Engineer: A tryptophan on a loop stands out at this site on the target, a DUF2442 domain-containing protein from a Gammaproteobacteria bacterium. The target sequence is: MSTPLVQVEPVYSVDIPVGHKSCTVMVLPNNELRLYIANCLRKKNTREDRSEILYVSSNIELYWEEHSYVEALYDCVQHTLQVRVNQQIVFEQNIR

Our 82-residue minibinder starts as: QVRIEASFVEEAIAILERSGDRRAFSRLLKSYFERLLREQGTRSERLERELRQYWYAFDAAKDQYVYNGDPAALGQLRALVQ

The predicted pose of the binder on its target:
Amino acid sequence: MSTPLVQVEPVYSVDIPVGHKSCTVMVLPNNELRLYIANCLRKKNTREDRSEILYVSSNIELYWEEHSYVEALYDCVQHTLQVRVNQQIVFEQNIR
Amino acid sequence: QVRIEASFVEEAIAILERSGDRRAFSRLLKSYFERLLREQGTRSERLERELRQYWYAFDAAKDQYVYNGDPAALGQLRALVQ
């Protein structure tokens, strides 16, 4: 399984298992938030509007009719990363 | 024991090539696998494990094609044909 090449070292990275897939949330320099599912980049937020809260989300196709919904929020002021799976917080930390 | 038909694989490939429509791909896959289950009659742990592995293979190829733009994914799908 190939891992996408990241040209810049992430400030923080966390792996969250969701079913048989892995969800990776990365915070990059310049306040970019990325969401990878099964090593495929699904969404990114490059903070083009200078929002204090960065948000990404994606559906995760699992087996048969199963799916999950993952959300990641990064507070650029407080440096707090939160990840939710199906509206339940599964990760929340200050990543300074 | 489970046989993946070439016509199904080509139909799935056509969806990816034409549009990359993930929902249409999933609907096609679900419909086909429901047919395979009906044809087997009795469900067993072995059958369900085999179908799960095929499902994962189709889904992984869909992700690689749609999100990574990897054309090798289509060859991986063709390799599933019995």

How do they meet?

Analyst: The structures and binding effects are all computed predictions and may be mistaken. That tryptophan, target W64, touches F33, E34 and L37 on binder helix 2 and W55 on helix 3. The rest of helix 3 meets the target's Y63, H20, K21, E61, C40 and R42. Each trial is compared with the reference, the best design so far.

Engineer: Is the R27A variant predicted to be the better binder?

Analyst: No, predicted comparable. Neither arginine nor alanine at this helix 2 position keeps contact with the target, so the reference stands.

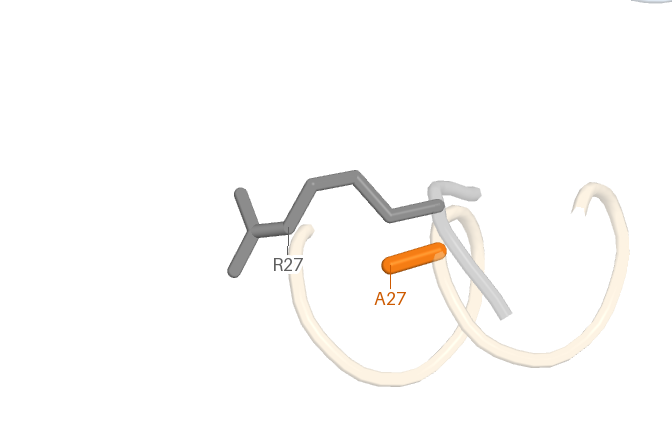
Binder R27A, with no target residue near enough to draw; close-ups show old side chains gray, new ones orange and target residues blue. These views use one predicted model apiece and draw its polar contacts as dashes; the text goes by what most predictions agree on, which may be fewer bonds.

Engineer: Quick check on E34F+R52F: gain, loss, or wash?

Analyst: A large predicted loss. Binder E34 lies against target W64, and R52, on helix 3, against Y63. Phenylalanines might seem natural partners for those rings, but the variant has no reliable placement, and either change could be responsible.

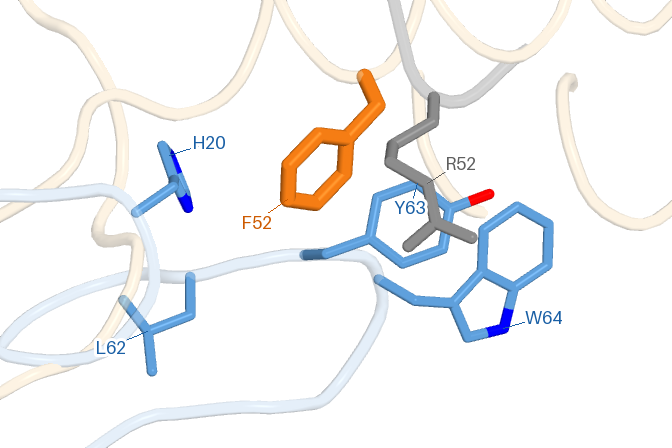
Binder R52F, overlaid on the reference pose, with target H20, L62, Y63 and W64.

Engineer: Would it bind better or worse after F33S+K62R?

Analyst: Worse, by prediction, with an uncertain pose. Serine removes the ring that covers target W64, while arginine keeps the charge that binder K62 pairs with target E61. I suspect the lost ring, but the two aren't separated.

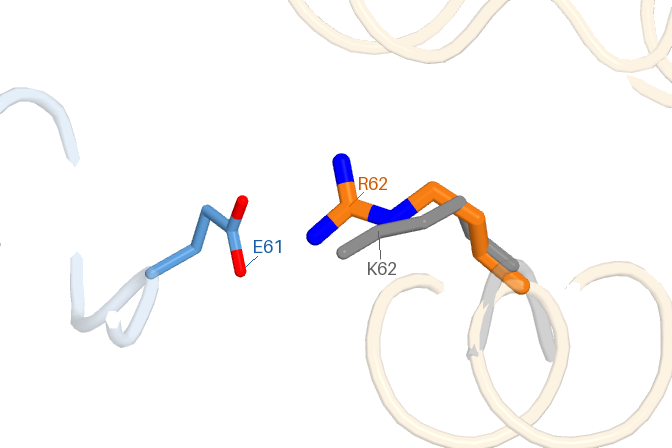
Binder K62R beside target E61.

Engineer: Does R52N+D63E come out ahead?

Analyst: No, predicted far worse. Asparagine shortens the side chain resting on target Y63, and glutamate lengthens the acid that bridges to target K21 close to the like-charged E61. Either could spoil the fit, but the new contacts are too uncertain to read.

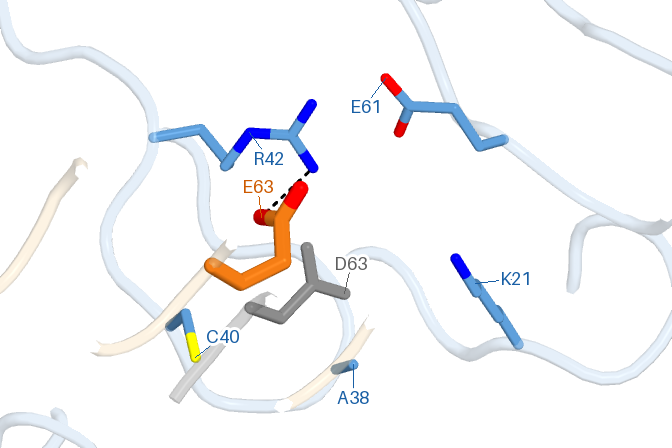
Binder D63E with target K21, A38, C40, R42 and E61.

Engineer: Gain, loss, or wash for D63N+Y67L?

Analyst: A predicted loss, without a dependable pose. Binder D63 gives up the charge that attracts target K21, and helix 3 loses the ring lying against target C40 and R42. Both may matter.

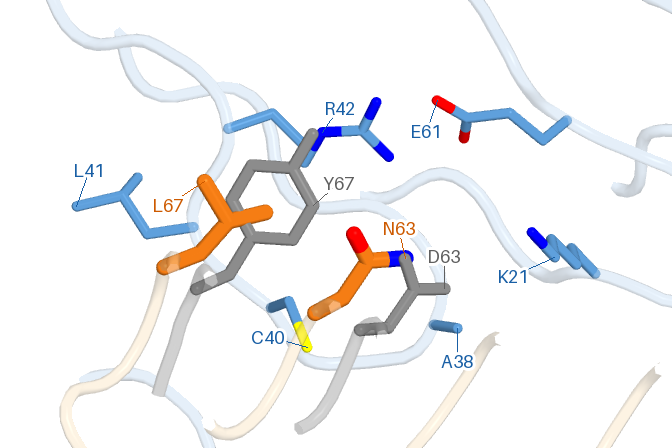
Binder D63N+Y67L with target K21, A38, C40, L41, R42 and E61.

Engineer: Better or worse after L51F?

Analyst: Neither, it should be similar. Leucine and phenylalanine at this helix 3 position both just graze target Y63. Binder K30 picks up contact with target W64, without evident benefit, and the reference stays.

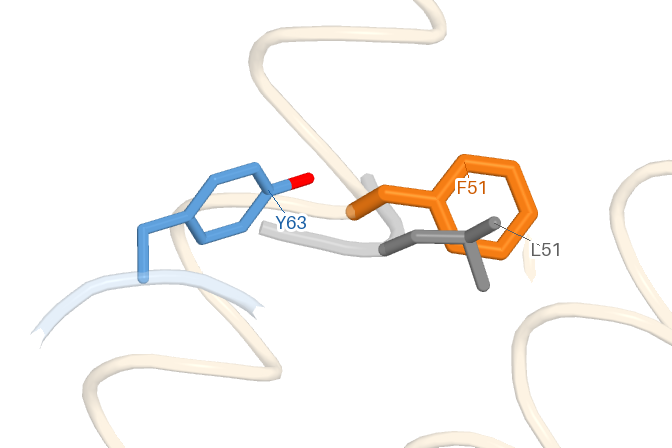
Binder L51F near target Y63.

Engineer: Is K30A+Y56W predicted to bind better?

Analyst: No, predicted worse. Alanine removes helix 2's salt bridge to target E65, and tryptophan adds bulk where binder Y56 meets target H20 and Y63. Lost attraction and crowding are both plausible, though the pose is too doubtful to say.

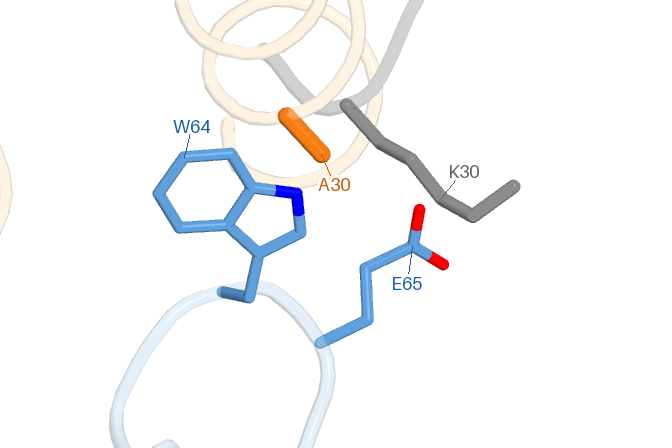
Binder K30A with target W64 and E65.

Engineer: And L51N: gain, loss, or wash?

Analyst: A predicted wash. The faint contact with target Y63 disappears. Since leucine, phenylalanine and asparagine fare alike, binder position 51 seems peripheral.

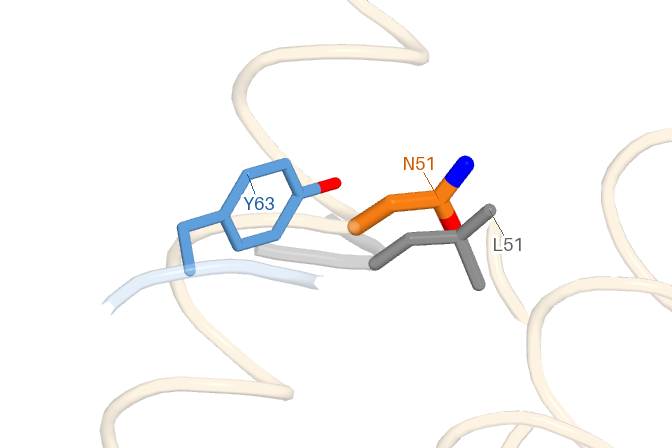
Binder L51N near target Y63.

Engineer: Would the binder fare better or worse after L37Y?

Analyst: Neither, it's expected to be similar. Binder L37 touches target W64, whereas tyrosine makes no lasting contact. That leucine's contribution may be modest, but we keep it.

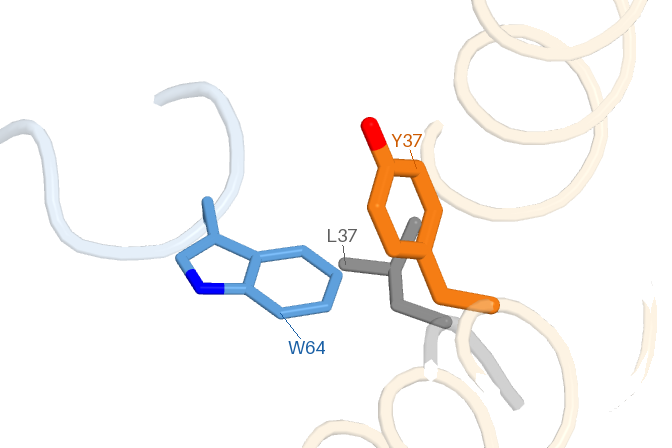
Binder L37Y near target W64.

Engineer: Is E34W+D59Y the better binder?

Analyst: No, predicted worse, and its placement is unreliable. Replacing binder E34 removes a like charge near target E65 but puts a bulky ring by W64. Replacing D59, on helix 3, removes a salt bridge to target K21. I can't apportion the blame.

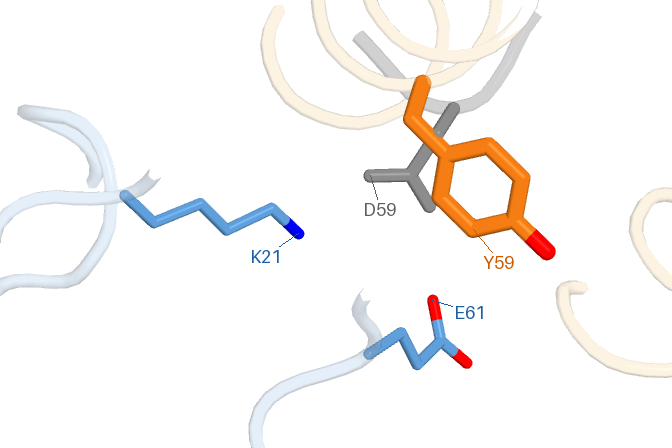
Binder D59Y with target K21 and E61.

Engineer: Quick check on L51H+K62D?

Analyst: A large predicted loss, with no trustworthy pose. Binder position 51 has tolerated other changes, so suspicion falls on K62D, which turns a salt-bridge partner of target E61 into a like charge. Histidine isn't tested alone, though.

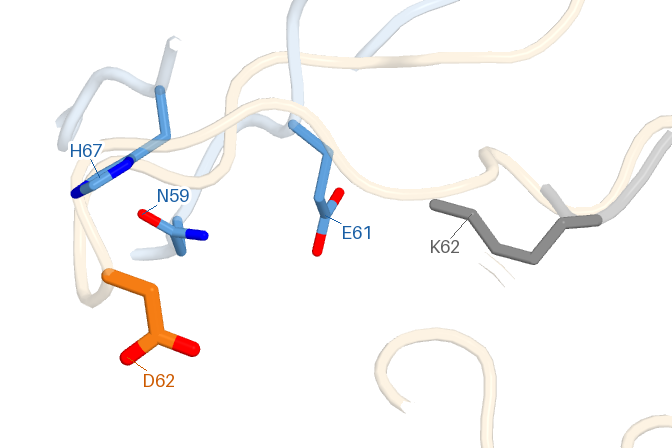
Binder K62D, overlaid on the reference pose, with target N59, E61 and H67.

Engineer: Better or worse after R27A+Y67W?

Analyst: Better, by prediction, and it becomes the reference. Binder A27 stays clear of the target, W67 meets target C40 and R42 as tyrosine did, and K30 gains contact with target W64. R27A alone is predicted neutral, which points to the tryptophan, perhaps through its broader ring.

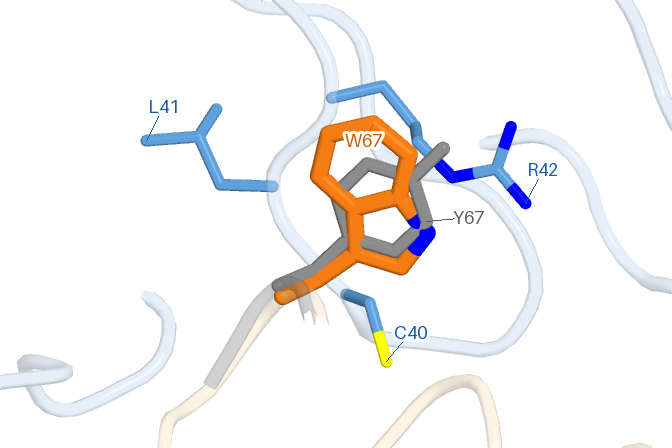
Binder Y67W with target C40, L41 and R42.

Engineer: Does Q1G improve on that?

Analyst: No, predicted comparable. The binder's first residue, in a loop, has no stable target contact either way, so glutamine stays.

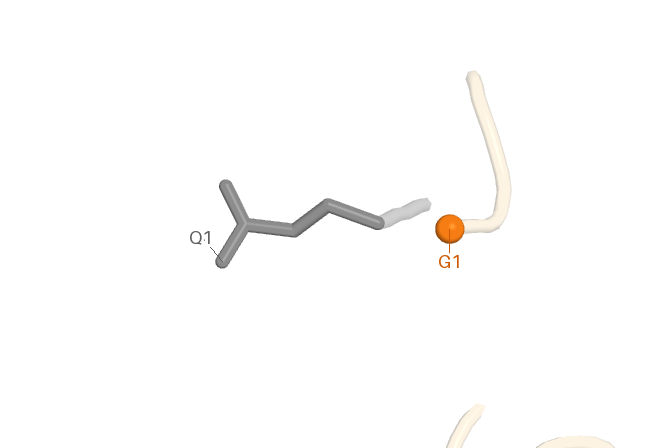
Binder Q1G, with no target residue near enough to draw.

Engineer: Gain, loss, or wash for W67Y+N68D?

Analyst: A predicted loss. Tyrosine keeps contact with target R42 but loses C40. Binder position 68, also on helix 3, still touches C40 but now carries a negative charge. The ring, the charge or both could be responsible.

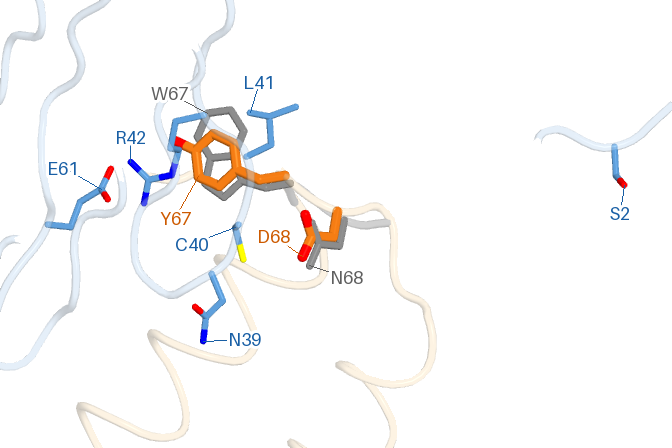
Binder W67Y+N68D with target S2, N39, C40, L41, R42 and E61.

Engineer: Would it bind better or worse after R22A+W67Y?

Analyst: Better, by prediction, so this is the new reference. Binder R22, on helix 2, bridges to target E61 but sits near the positive R42. Alanine only brushes E61, while Y67 now contacts target C40, R42 and E61, hydrogen bonding to the latter two. Binder D63 loses a salt bridge to R42. Tyrosine lacks those hydrogen bonds in the starting design, so removing the arginine may ease repulsion and make room for its hydroxyl.

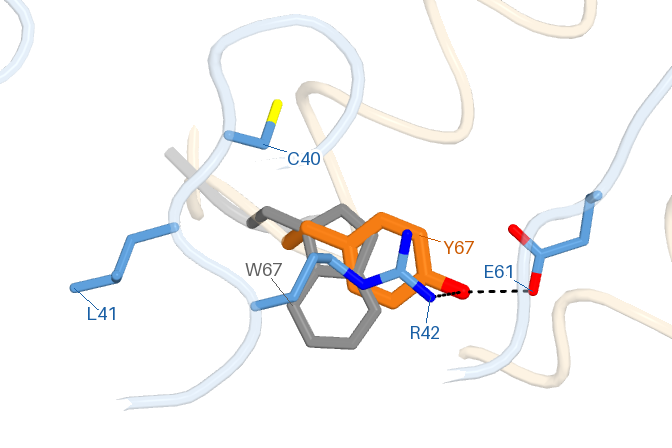
Binder W67Y with target C40, L41, R42 and E61.

Engineer: Is the Y67H variant predicted to be better?

Analyst: No, predicted far worse. Histidine keeps target C40 and the hydrogen bond to R42 but loses E61 altogether. Tyrosine's longer reach to that glutamate seems important in this setting.

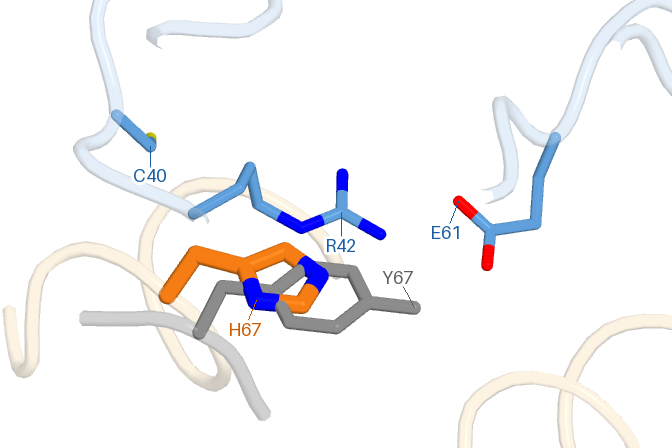
Binder Y67H with target C40, R42 and E61.

Engineer: Quick check on K30R: gain, loss, or wash?

Analyst: A predicted gain, and we carry it forward. Like lysine, arginine touches target W64 and E65 and forms a salt bridge with E65, so the contacts don't explain the difference. Its flat, charged tip may sit better against the ring and the acid.

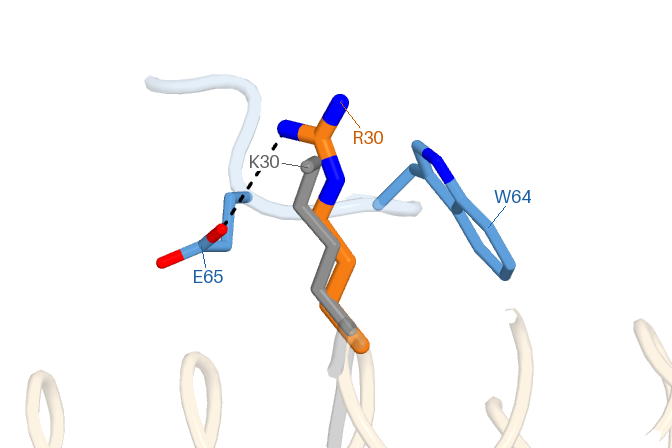
Binder K30R with target W64 and E65.

Engineer: Better or worse after Q1G+D70N?

Analyst: Neither, it should be similar. Both are binder loop positions. Glycine stays out of contact, and asparagine adds only a glancing touch on target M1, so the reference holds.

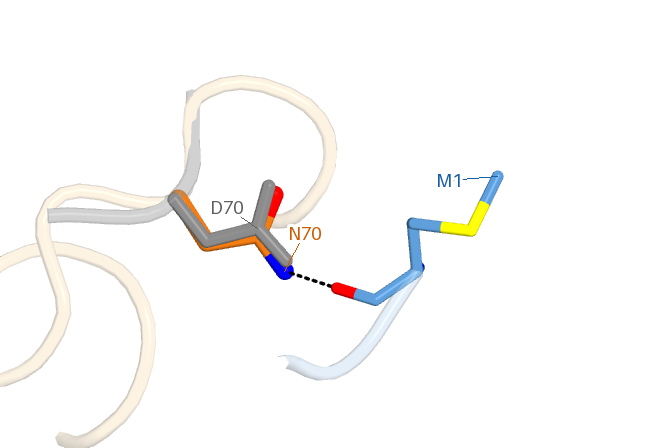
Binder D70N near target M1.

Engineer: Which design is best overall?

Analyst: The one carrying R22A+R27A+K30R, with tyrosine back at 67. It is predicted to bind far better than the start, with a well-defined interface. Its sequence is: QVRIEASFVEEAIAILERSGDARAFSALLRSYFERLLREQGTRSERLERELRQYWYAFDAAKDQYVYNGDPAALGQLRALVQ

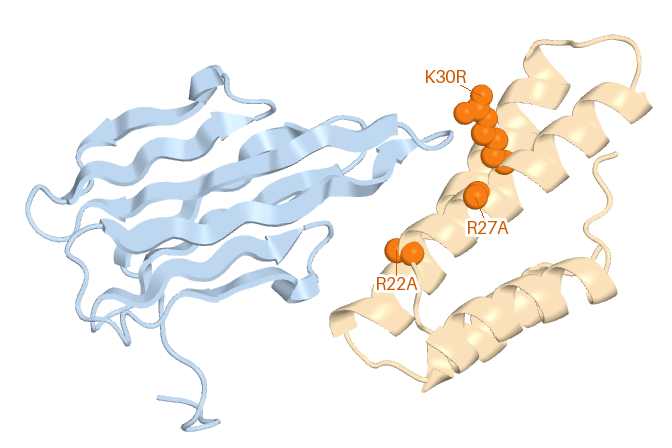
The final complex, with the target pale blue, the binder pale orange and side chains that differ from the start as orange spheres.

Engineer: So what does this target want from a binder?

Analyst: The predictions favor covering target W64 and Y63 with binder F33, E34, L37, R52, W55 and Y56, a mix of aromatic, aliphatic and long charged side chains. Around them, they favor matched charges: arginine at binder 30 for target E65, acids at 59 and 63 for K21, and lysine at 62 for E61. Binder 67 needs a large aromatic against target C40 and R42, preferably a tyrosine that hydrogen bonds to R42 and E61, with a small residue at 22. Positions 1, 27, 51 and 70 look tolerant.

The predictions argue against histidine at 67. On weaker evidence, from paired changes, they also discourage an acid at 62, stripping away the other charge partners or the ring at 33, and putting aromatics at 34 or 52.